# Nanobody variants against a BAH domain-containing protein

The target was a BAH domain-containing protein from Pentapetalae.

Target sequence: MAKPKAPRRTLDSYTVKHINKTIRAGDCVLMRPSDQSKPSYVAKIDRIEADGRGANVKVHVRWYYRPEESIGGRRQFHGSKEVFLSDHFDVQSADTIEGKCTVHTFKSYTKLDAVGNEDFFCRFEYNSSTGAFDPDRVAVYVLQVRDALQP

Starting nanobody, numbered sequentially along the chain: QVQLVESGGGLVQAGDSLTLSCAASGRIDYNWNNGWFRQHPGKEREFVASIRRSNDSTYYADSVKGRFTISRDDVKNMVYLQMNSLKPEDTAVYYCAAWSFRAGGRPGPAEIYWGQGTQVTVSS

Backbone model:
Amino acid sequence: MAKPKAPRRTLDSYTVKHINKTIRAGDCVLMRPSDQSKPSYVAKIDRIEADGRGANVKVHVRWYYRPEESIGGRRQFHGSKEVFLSDHFDVQSADTIEGKCTVHTFKSYTKLDAVGNEDFFCRFEYNSSTGAFDPDRVAVYVLQVRDALQP
Amino acid sequence: QVQLVESGGGLVQAGDSLTLSCAASGRIDYNWNNGWFRQHPGKEREFVASIRRSNDSTYYADSVKGRFTISRDDVKNMVYLQMNSLKPEDTAVYYCAAWSFRAGGRPGPAEIYWGQGTQVTVSS
Repeated sequence: MAKPKAPRRTLDSYTVKHINKTIRAGDCVLMRPSDQSKPSYVAKIDRIEADGRGANVKVHVRWYYRPEESIGGRRQFHGSKEVFLSDHFDVQSADTIEGKCTVHTFKSYTKLDAVGNEDFFCRFEYNSSTGAFDPDRVAVYVLQVRDALQP
Repeated sequence: QVQLVESGGGLVQAGDSLTLSCAASGRIDYNWNNGWFRQHPGKEREFVASIRRSNDSTYYADSVKGRFTISRDDVKNMVYLQMNSLKPEDTAVYYCAAWSFRAGGRPGPAEIYWGQGTQVTVSS
């Protein structure tokens, strides 16, 4: 007789052992790039799941896109630490997580005393199937960049 | 391979209408999008409009909503941009594009084809 399989379950938190960091839904993480020459991917965790024994841990993520990853490519008004919150969801092994990161609002980002490697900012949502941005206005970016880059 | 060729650009006066056309050679799958981008003098390319081939859902940049309409003809393998109430600010090179979306993969450059562009100049 076939044994019933235990369903996978949602975890409230999970400690990623190789980085000794605890992750939860809503956290932002750096994920291993497909190619060692590329920067880490940036993702927001929607939920964490495991098998019935608490093993085989996977994260359901919503990808951030770097400007270079978007259809329109990097534009001159894009910041070096800018990322876009996309409508692109995925499931990844928790073992691919390289660390935690923070995706700030642009306003909060400009107030940082120092920008670390794990600091990013987001001001646009990006539709990965159409290439559309929300908001779509270039004037907002120009004013914010001038405020941040000029005293 | 897919090749895209734009036509219909030209010089018009403010308030005029103009229709851009994009002819595609080669097969474009139903899970692809067609769209228009534009490049103003001295600036980078920006999104104008897109249409999803599978269900004809459309999206527009705020600056063109209510004035521009994207459409397509599947039999002729054509994409159109109807531009009404043109303004001098619409002056740009307009590019036709076709790209696929890959759900479930990691972020990366979409597979995308570009046309050569067609100039639209709107005088006041």

All structures and binding effects here were computed rather than measured, and they may be mistaken.

## 1. N33H

The bottom line on N33H, in CDR1, was that predicted binding was essentially unaffected. Histidine kept the asparagine's hydrogen bond to the backbone of target S129 and also rested its ring against that residue. The extra contact brought no clear benefit, and the starting design remained the baseline.

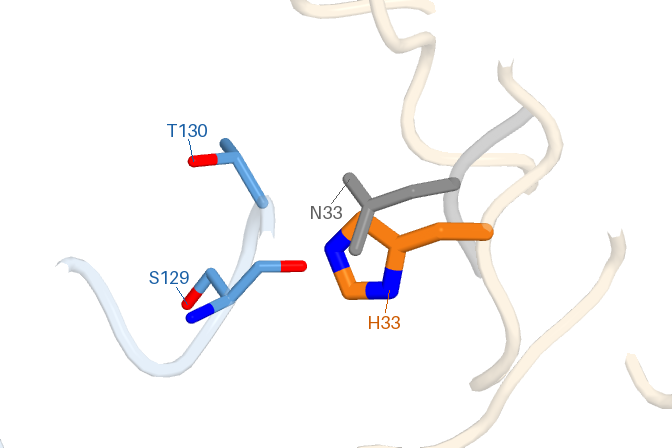
N33H near target S129 and T130, with the old side chain in gray, the new one in orange and target residues in blue. These views use one predicted model apiece and draw its polar contacts as dashes; the text goes by what most predictions agree on, which may be fewer bonds.

## 2. P109F/A110T/I112V

With P109F/A110T/I112V in CDR3, the nanobody was predicted to bind more loosely. Binder P109 had grazed target E68 and E69, while A110 had skimmed target I71 and I112 had sat against it. The variant could not be placed reliably on the target, so its contacts offered no explanation, and it was dropped.

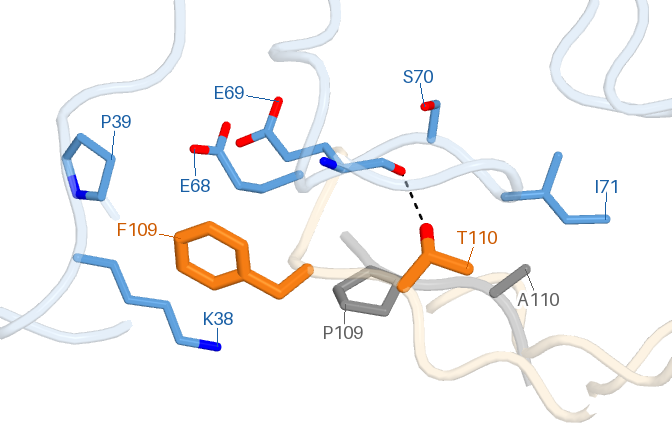
P109F and A110T near target E68, E69, S70 and I71.

## 3. S50D/F101Q/R102Q/R106F

The predicted binding call for S50D/F101Q/R102Q/R106F, spanning CDR2 and CDR3, was a large loss. Binder R106 had lain against target Y41 and W63 and hydrogen-bonded to Q92 and the R32 backbone, bonds that a phenylalanine side chain cannot make. Binder F101 had leaned on target S129, while S50 and R102 were marginal contacts. No dependable pose emerged to single out a cause, and the baseline stood.

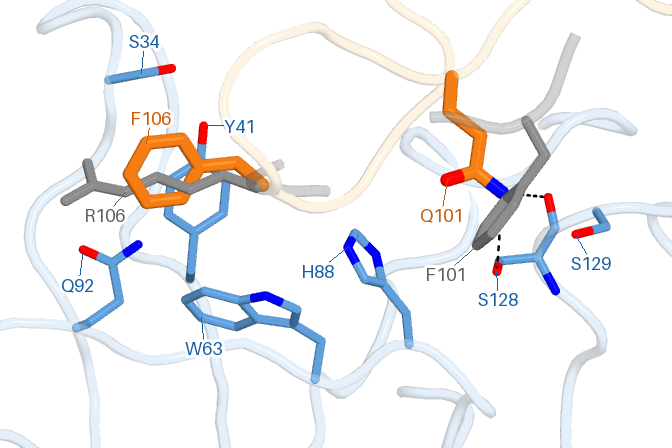
R106F and F101Q near target Y41, W63, Q92 and S129.

## 4. P107G/G108P/I112Q

In terms of predicted binding, P107G/G108P/I112Q in CDR3 was an improvement over the baseline. The proline effectively moved one place along the loop. In a shifted pose, binder P108 took over the patch of target Y41, W63, Y65 and E69 that P107 had occupied, a largely aromatic surface that suits a proline ring. Binder Q112 stayed against target I71 and added hydrogen bonds to the S70 and G72 backbone, which isoleucine's side chain could not offer.

Elsewhere, binder S50 bonded to the target S129 backbone and W114 reached target I71, although some contacts of binder F47, W99 and G105 were lost. The mutations could not be credited separately, and together they became the baseline.

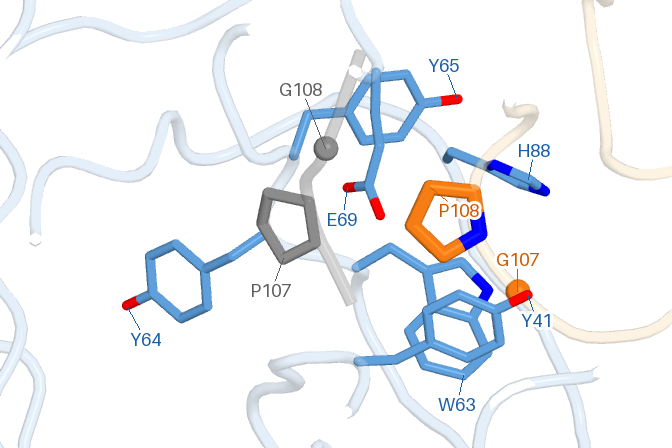
P107G and G108P near target Y41, W63, Y65 and E69, with the old binder laid onto the new pose.

## 5. Y59H/S100A/G107Q/P108L

Y59H/S100A/G107Q/P108L was expected to weaken the complex. In CDR2, H59 preserved the tyrosine's contacts with target S129 and T130. In CDR3, positions 100 and 107 contributed little before or after, but L108 only brushed target K38 and Y41 as the pose shifted. Leaving the aromatic patch was a plausible cause, apparently not offset by new hydrogen bonds from binder R52 and R102. The variant was set aside.

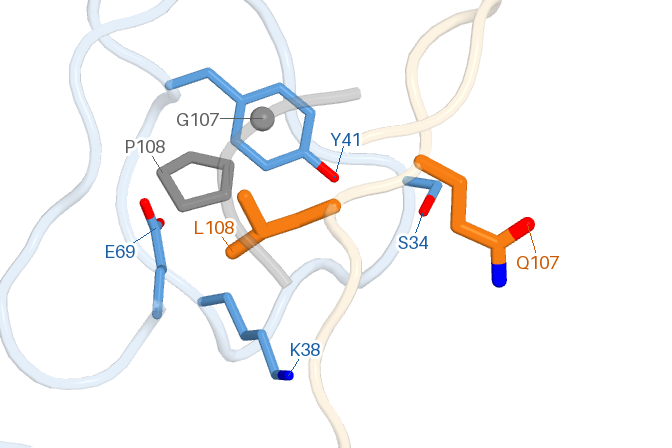
P108L and G107Q near target S34, K38, Y41 and E69, with the old binder laid onto the new pose.

## 6. S50D/S100G/F101R

For S50D/S100G/F101R, the bottom line was poorer predicted binding. Binder S50 had hydrogen-bonded to the backbone of target S129, and the aspartate did not. In CDR3, R101 engaged target H88 but lost the backbone bond that F101 had made to target S128, while G100 gave up only a faint contact. Binder R52 and Y59 also let go of target S129, suggesting a looser hold on that loop. The baseline was kept.

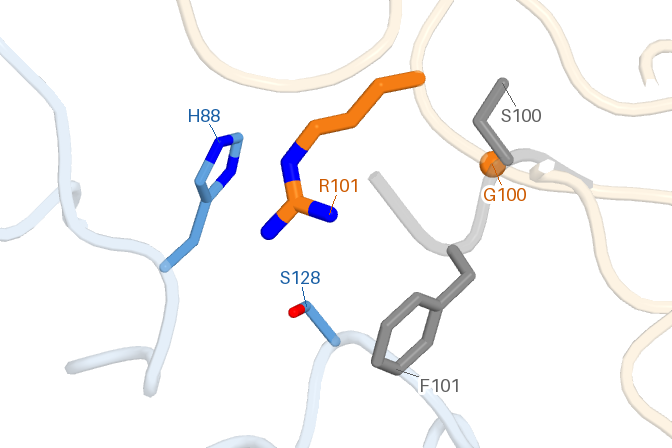
F101R and S100G near target H88 and S128, with the old binder laid onto the new pose.

## 7. R102Y/R106I/Q112M

Carrying R102Y/R106I/Q112M in CDR3, the nanobody was predicted to bind far more loosely. Binder R102 had rested on target H88, R106 had bonded to the backbone of target R32 and P33, and Q112 to that of target S70 and G72. Isoleucine and methionine are poor substitutes for such hydrogen-bonding side chains, but without a trustworthy pose the cause stayed uncertain. Nothing was carried forward.

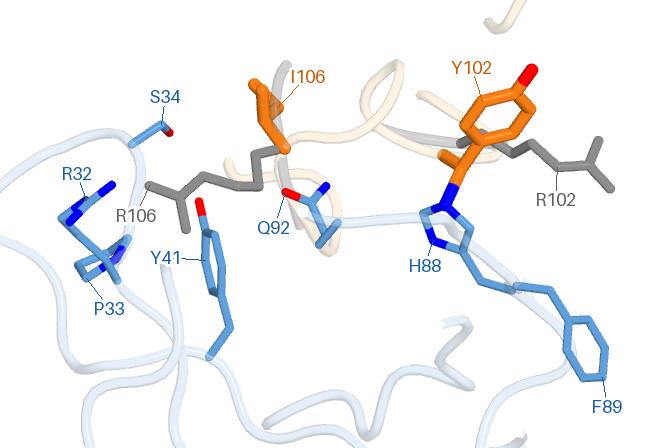
R106I and R102Y near target R32, P33, H88 and Q92.

## 8. F101P

The computed binding call for F101P, alone in CDR3, was a loss. The backbone hydrogen bond from binder F101 to target S128 disappeared, and the proline merely grazed target Y65. Binder S50 and Y59 also lost their contacts with target S129. Proline restricts the backbone and has no amide hydrogen, so it may have disturbed how this stretch met the target loop. F101 was retained.

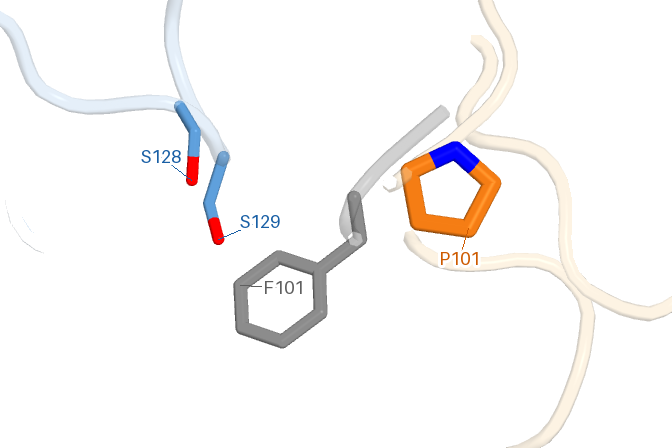
F101P near target S128 and S129.

## 9. W99L/F101W/R106N

For predicted binding, W99L/F101W/R106N in CDR3 was a step backward. Binder W99 had bridged target I71 and the S128–S129 loop, whereas the smaller leucine reached only I71. Binder W101 lost the backbone bond to target S128, and N106 traded the arginine's contacts around target R32 and Q92 for ones with W63, H88 and D90. Weaker anchoring at target S128 and S129 again seemed a likely contributor, and the baseline was unchanged.

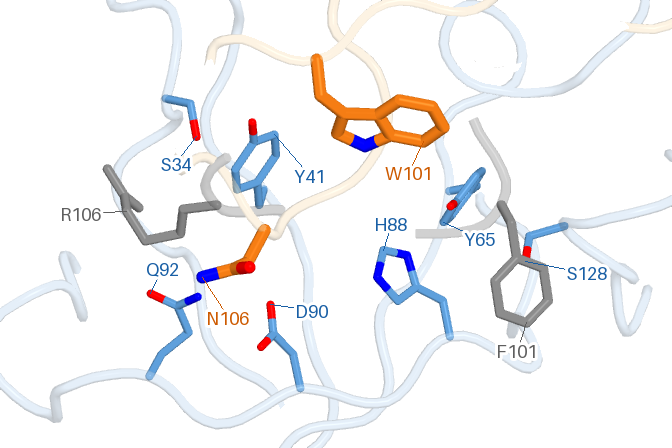
R106N and F101W near target H88, D90, Q92 and S128.

## 10. Y59N/R102L/G105Y/P109S

The models indicated that Y59N/R102L/G105Y/P109S would weaken the complex. In CDR2, the shorter N59 kept target T130 but not S129. In CDR3, L102 and S109 made only glancing contact where arginine and proline had sat against target H88 and Y65, and Y105 found little to hold. Binder S50 and R52 also lost their bonds to target S129. The cost was probably spread over several sites, and the variant was discarded.

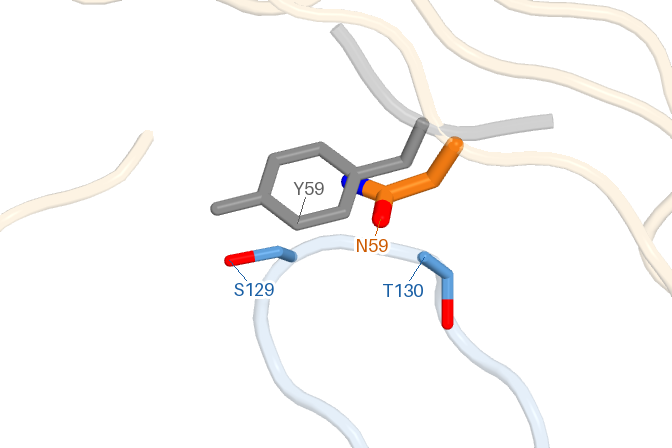
Y59N near target S129 and T130.

## 11. N33V/R52L/G105H/A110S

N33V/R52L/G105H/A110S, spread across all three CDRs, came down to improved predicted binding. Binder S110 hydrogen-bonded to target K38 through a position where alanine had only skimmed it, and also settled against target E69. The unmutated binder R102 gained a salt bridge and a backbone-directed hydrogen bond with target D87. These gains may have outweighed the bonds to target S128 and S129 that binder V33 and L52 gave up. Binder H105 had no stable contact. All four mutations entered the baseline.

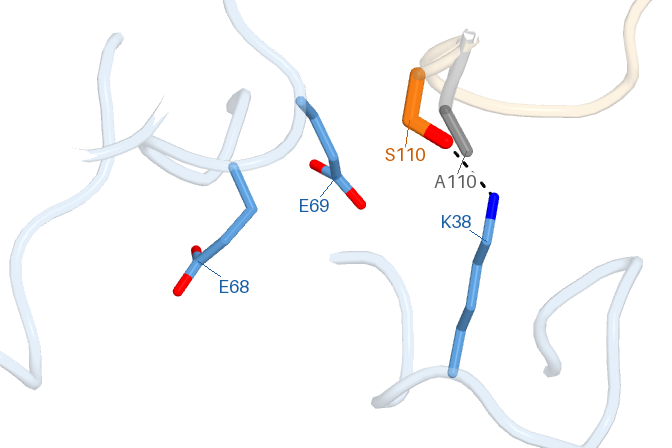
A110S near target K38, E68 and E69.

## 12. R53K/R102S/G107P

R53K/R102S/G107P was predicted to bind the target much more loosely. Binder R53, in CDR2, had no lasting target contact. In CDR3, serine could not reproduce the salt bridge from binder R102 to target D87, and a proline directly before P108 would stiffen the loop beside the aromatic patch. Either could have mattered, but the modelled pose was too uncertain to tell. The baseline stood.

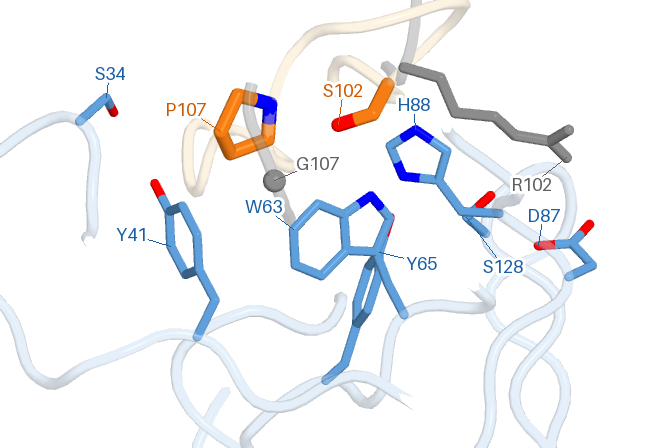
R102S and G107P near target Y41, W63, D87 and H88.

## 13. S100G/G104S/R106S

The predicted binding call for S100G/G104S/R106S in CDR3 was a gain. Binder R106 had made several contacts, but its positive charge lay close to that of target R32. Serine removed this pairing and bonded through its backbone to target D90. The backbones of binder A103 and H105 also bonded to target H88 and D90, respectively, while S104 grazed D90 and G100 made no steady contact. A few contacts were lost, including binder S110 with target E69.

Charge relief alone was an incomplete explanation, since the variants with F, I or N at position 106 had all fared worse. A small residue may have let the loop settle, though no variant isolated this. The triple mutant became the baseline.

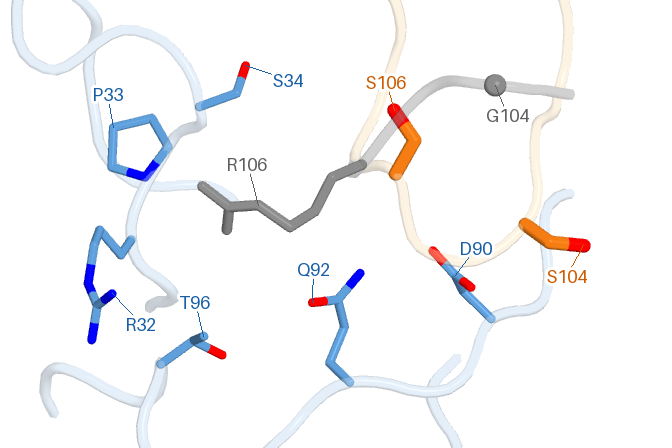
R106S and G104S near target R32, S34, D90 and Q92.

## 14. S110Q

In modelled binding, S110Q in CDR3 improved on the baseline. The serine had hydrogen-bonded to target K38, whereas the longer glutamine bonded to target E69 and lay against it. An amide can donate a hydrogen bond to a carboxylate, and the added reach probably gave a closer fit. Binder E44 also regained contact with target F77, while R102 lost contact with target S128. This mutation, tested alone, was carried forward.

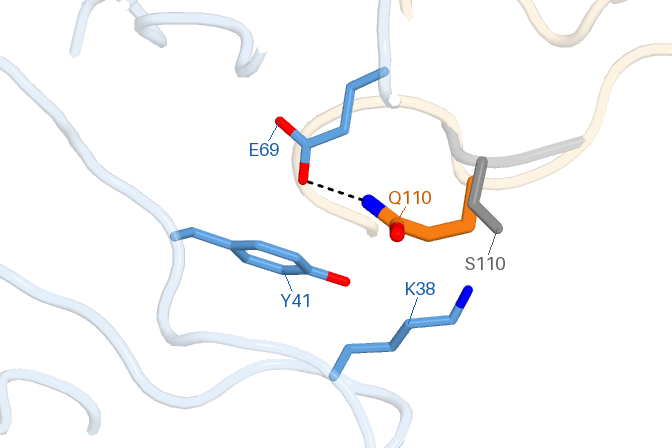
S110Q near target K38, Y41 and E69.

## 15. F101Y/S104A/P108I

F101Y/S104A/P108I, all in CDR3, was expected to weaken the complex. Binder Y101 kept the phenylalanine's contacts and added a hydrogen bond to target S129, A104 still grazed target D90, and I108 covered the same aromatic patch as proline. The contacts did not really explain the result. Binder A103 lost its backbone bond to target H88, but G107 gained one to target D90. Proline's rigidity may have mattered, and the baseline was kept.

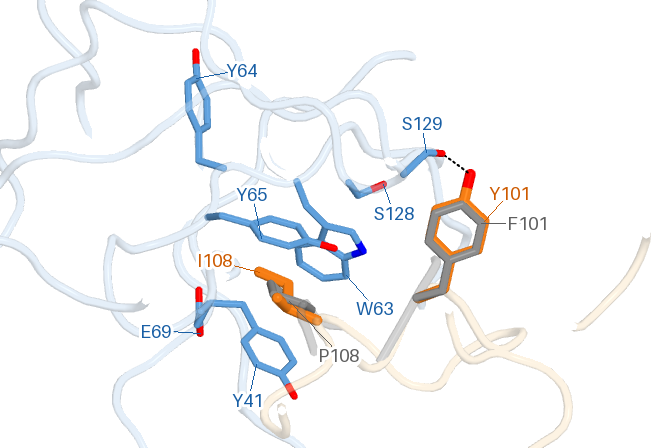
P108I and F101Y near target Y41, W63, Y65, S128 and S129.

## 16. S50L/F101Y/S104G/Q112R

The bottom line on S50L/F101Y/S104G/Q112R was far poorer predicted binding. In a shifted pose, binder L50 met target I71 and lost the serine's bond to the S129 backbone. Binder Y101 left target S128 and S129, G104 lost its faint contact, and R112 bonded to the backbone of target S70 and I71 instead of S70 and G72. Binder W99 lost its bond to target S128, and E44 its salt bridge to target R75. A new salt bridge from binder R102 to target D35 apparently did not compensate, and the variant was dropped.

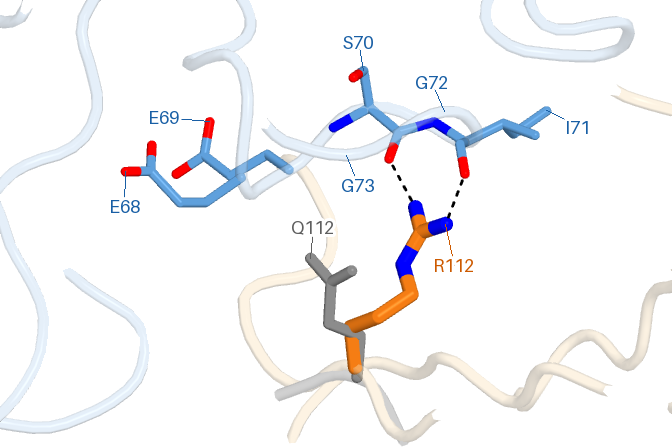
Q112R near target S70, I71 and G72, with the old binder laid onto the new pose.

## 17. A103N

With A103N in CDR3, the nanobody was predicted to bind much like the baseline. Both residues hydrogen-bonded to target H88 through the binder backbone, so the side chain probably mattered little. A103 was retained.

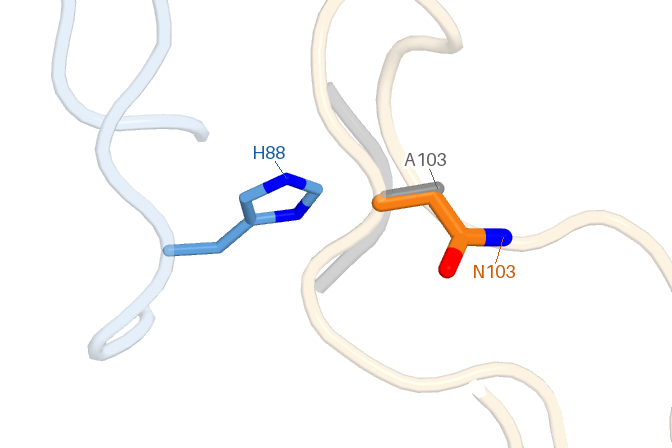
A103N near target H88.

## The final design

The best design was variant 14, carrying N33V/R52L/S100G/G104S/G105H/R106S/P107G/G108P/A110Q/I112Q. It had a confidently modelled interface and was predicted to bind far better than the starting nanobody.

Final sequence: QVQLVESGGGLVQAGDSLTLSCAASGRIDYNWVNGWFRQHPGKEREFVASILRSNDSTYYADSVKGRFTISRDDVKNMVYLQMNSLKPEDTAVYYCAAWGFRASHSGPPQEQYWGQGTQVTVSS

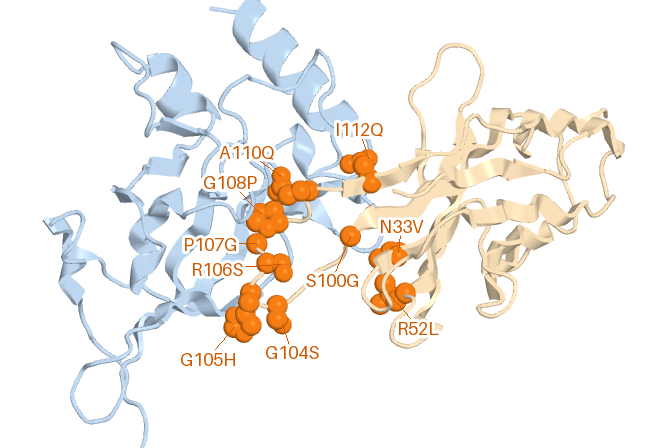
The final complex, with the target in pale blue, the binder in pale orange and side chains that differ from the start as orange spheres.

## What the predictions favor for this target

CDR3 carried most of the modelled interface. The predictions favored a proline at binder position 108, after a flexible G107, on the patch formed by target Y41, W63, Y65 and E69, with P109 against Y65. They also favored glutamines at binder positions 110 and 112, bonding to target E69 and to the S70 and G72 backbone. Binder F37, W99 and W114 supplied aromatic surfaces around target I71.

At the target S128–T130 loop, the favored binder residues were a small hydrogen-bonding S50 and the aromatic F47, Y59, W99 and F101. Binder R102 and E44 provided complementary charges for target D87 and R75. The binder backbone at 103 and 105 bonded to target H88 and D90, and the best designs had a small, neutral serine at 106.

The predictions disfavored proline at binder position 101, and every other variant that replaced F101 also lost ground. So did those that replaced binder S50, R102, G107 or P108, or put a bulky hydrophobic residue at 106, although these changes always came with others. Extra contacts alone did not ensure better predicted binding, and the more promising changes left the main anchors in place.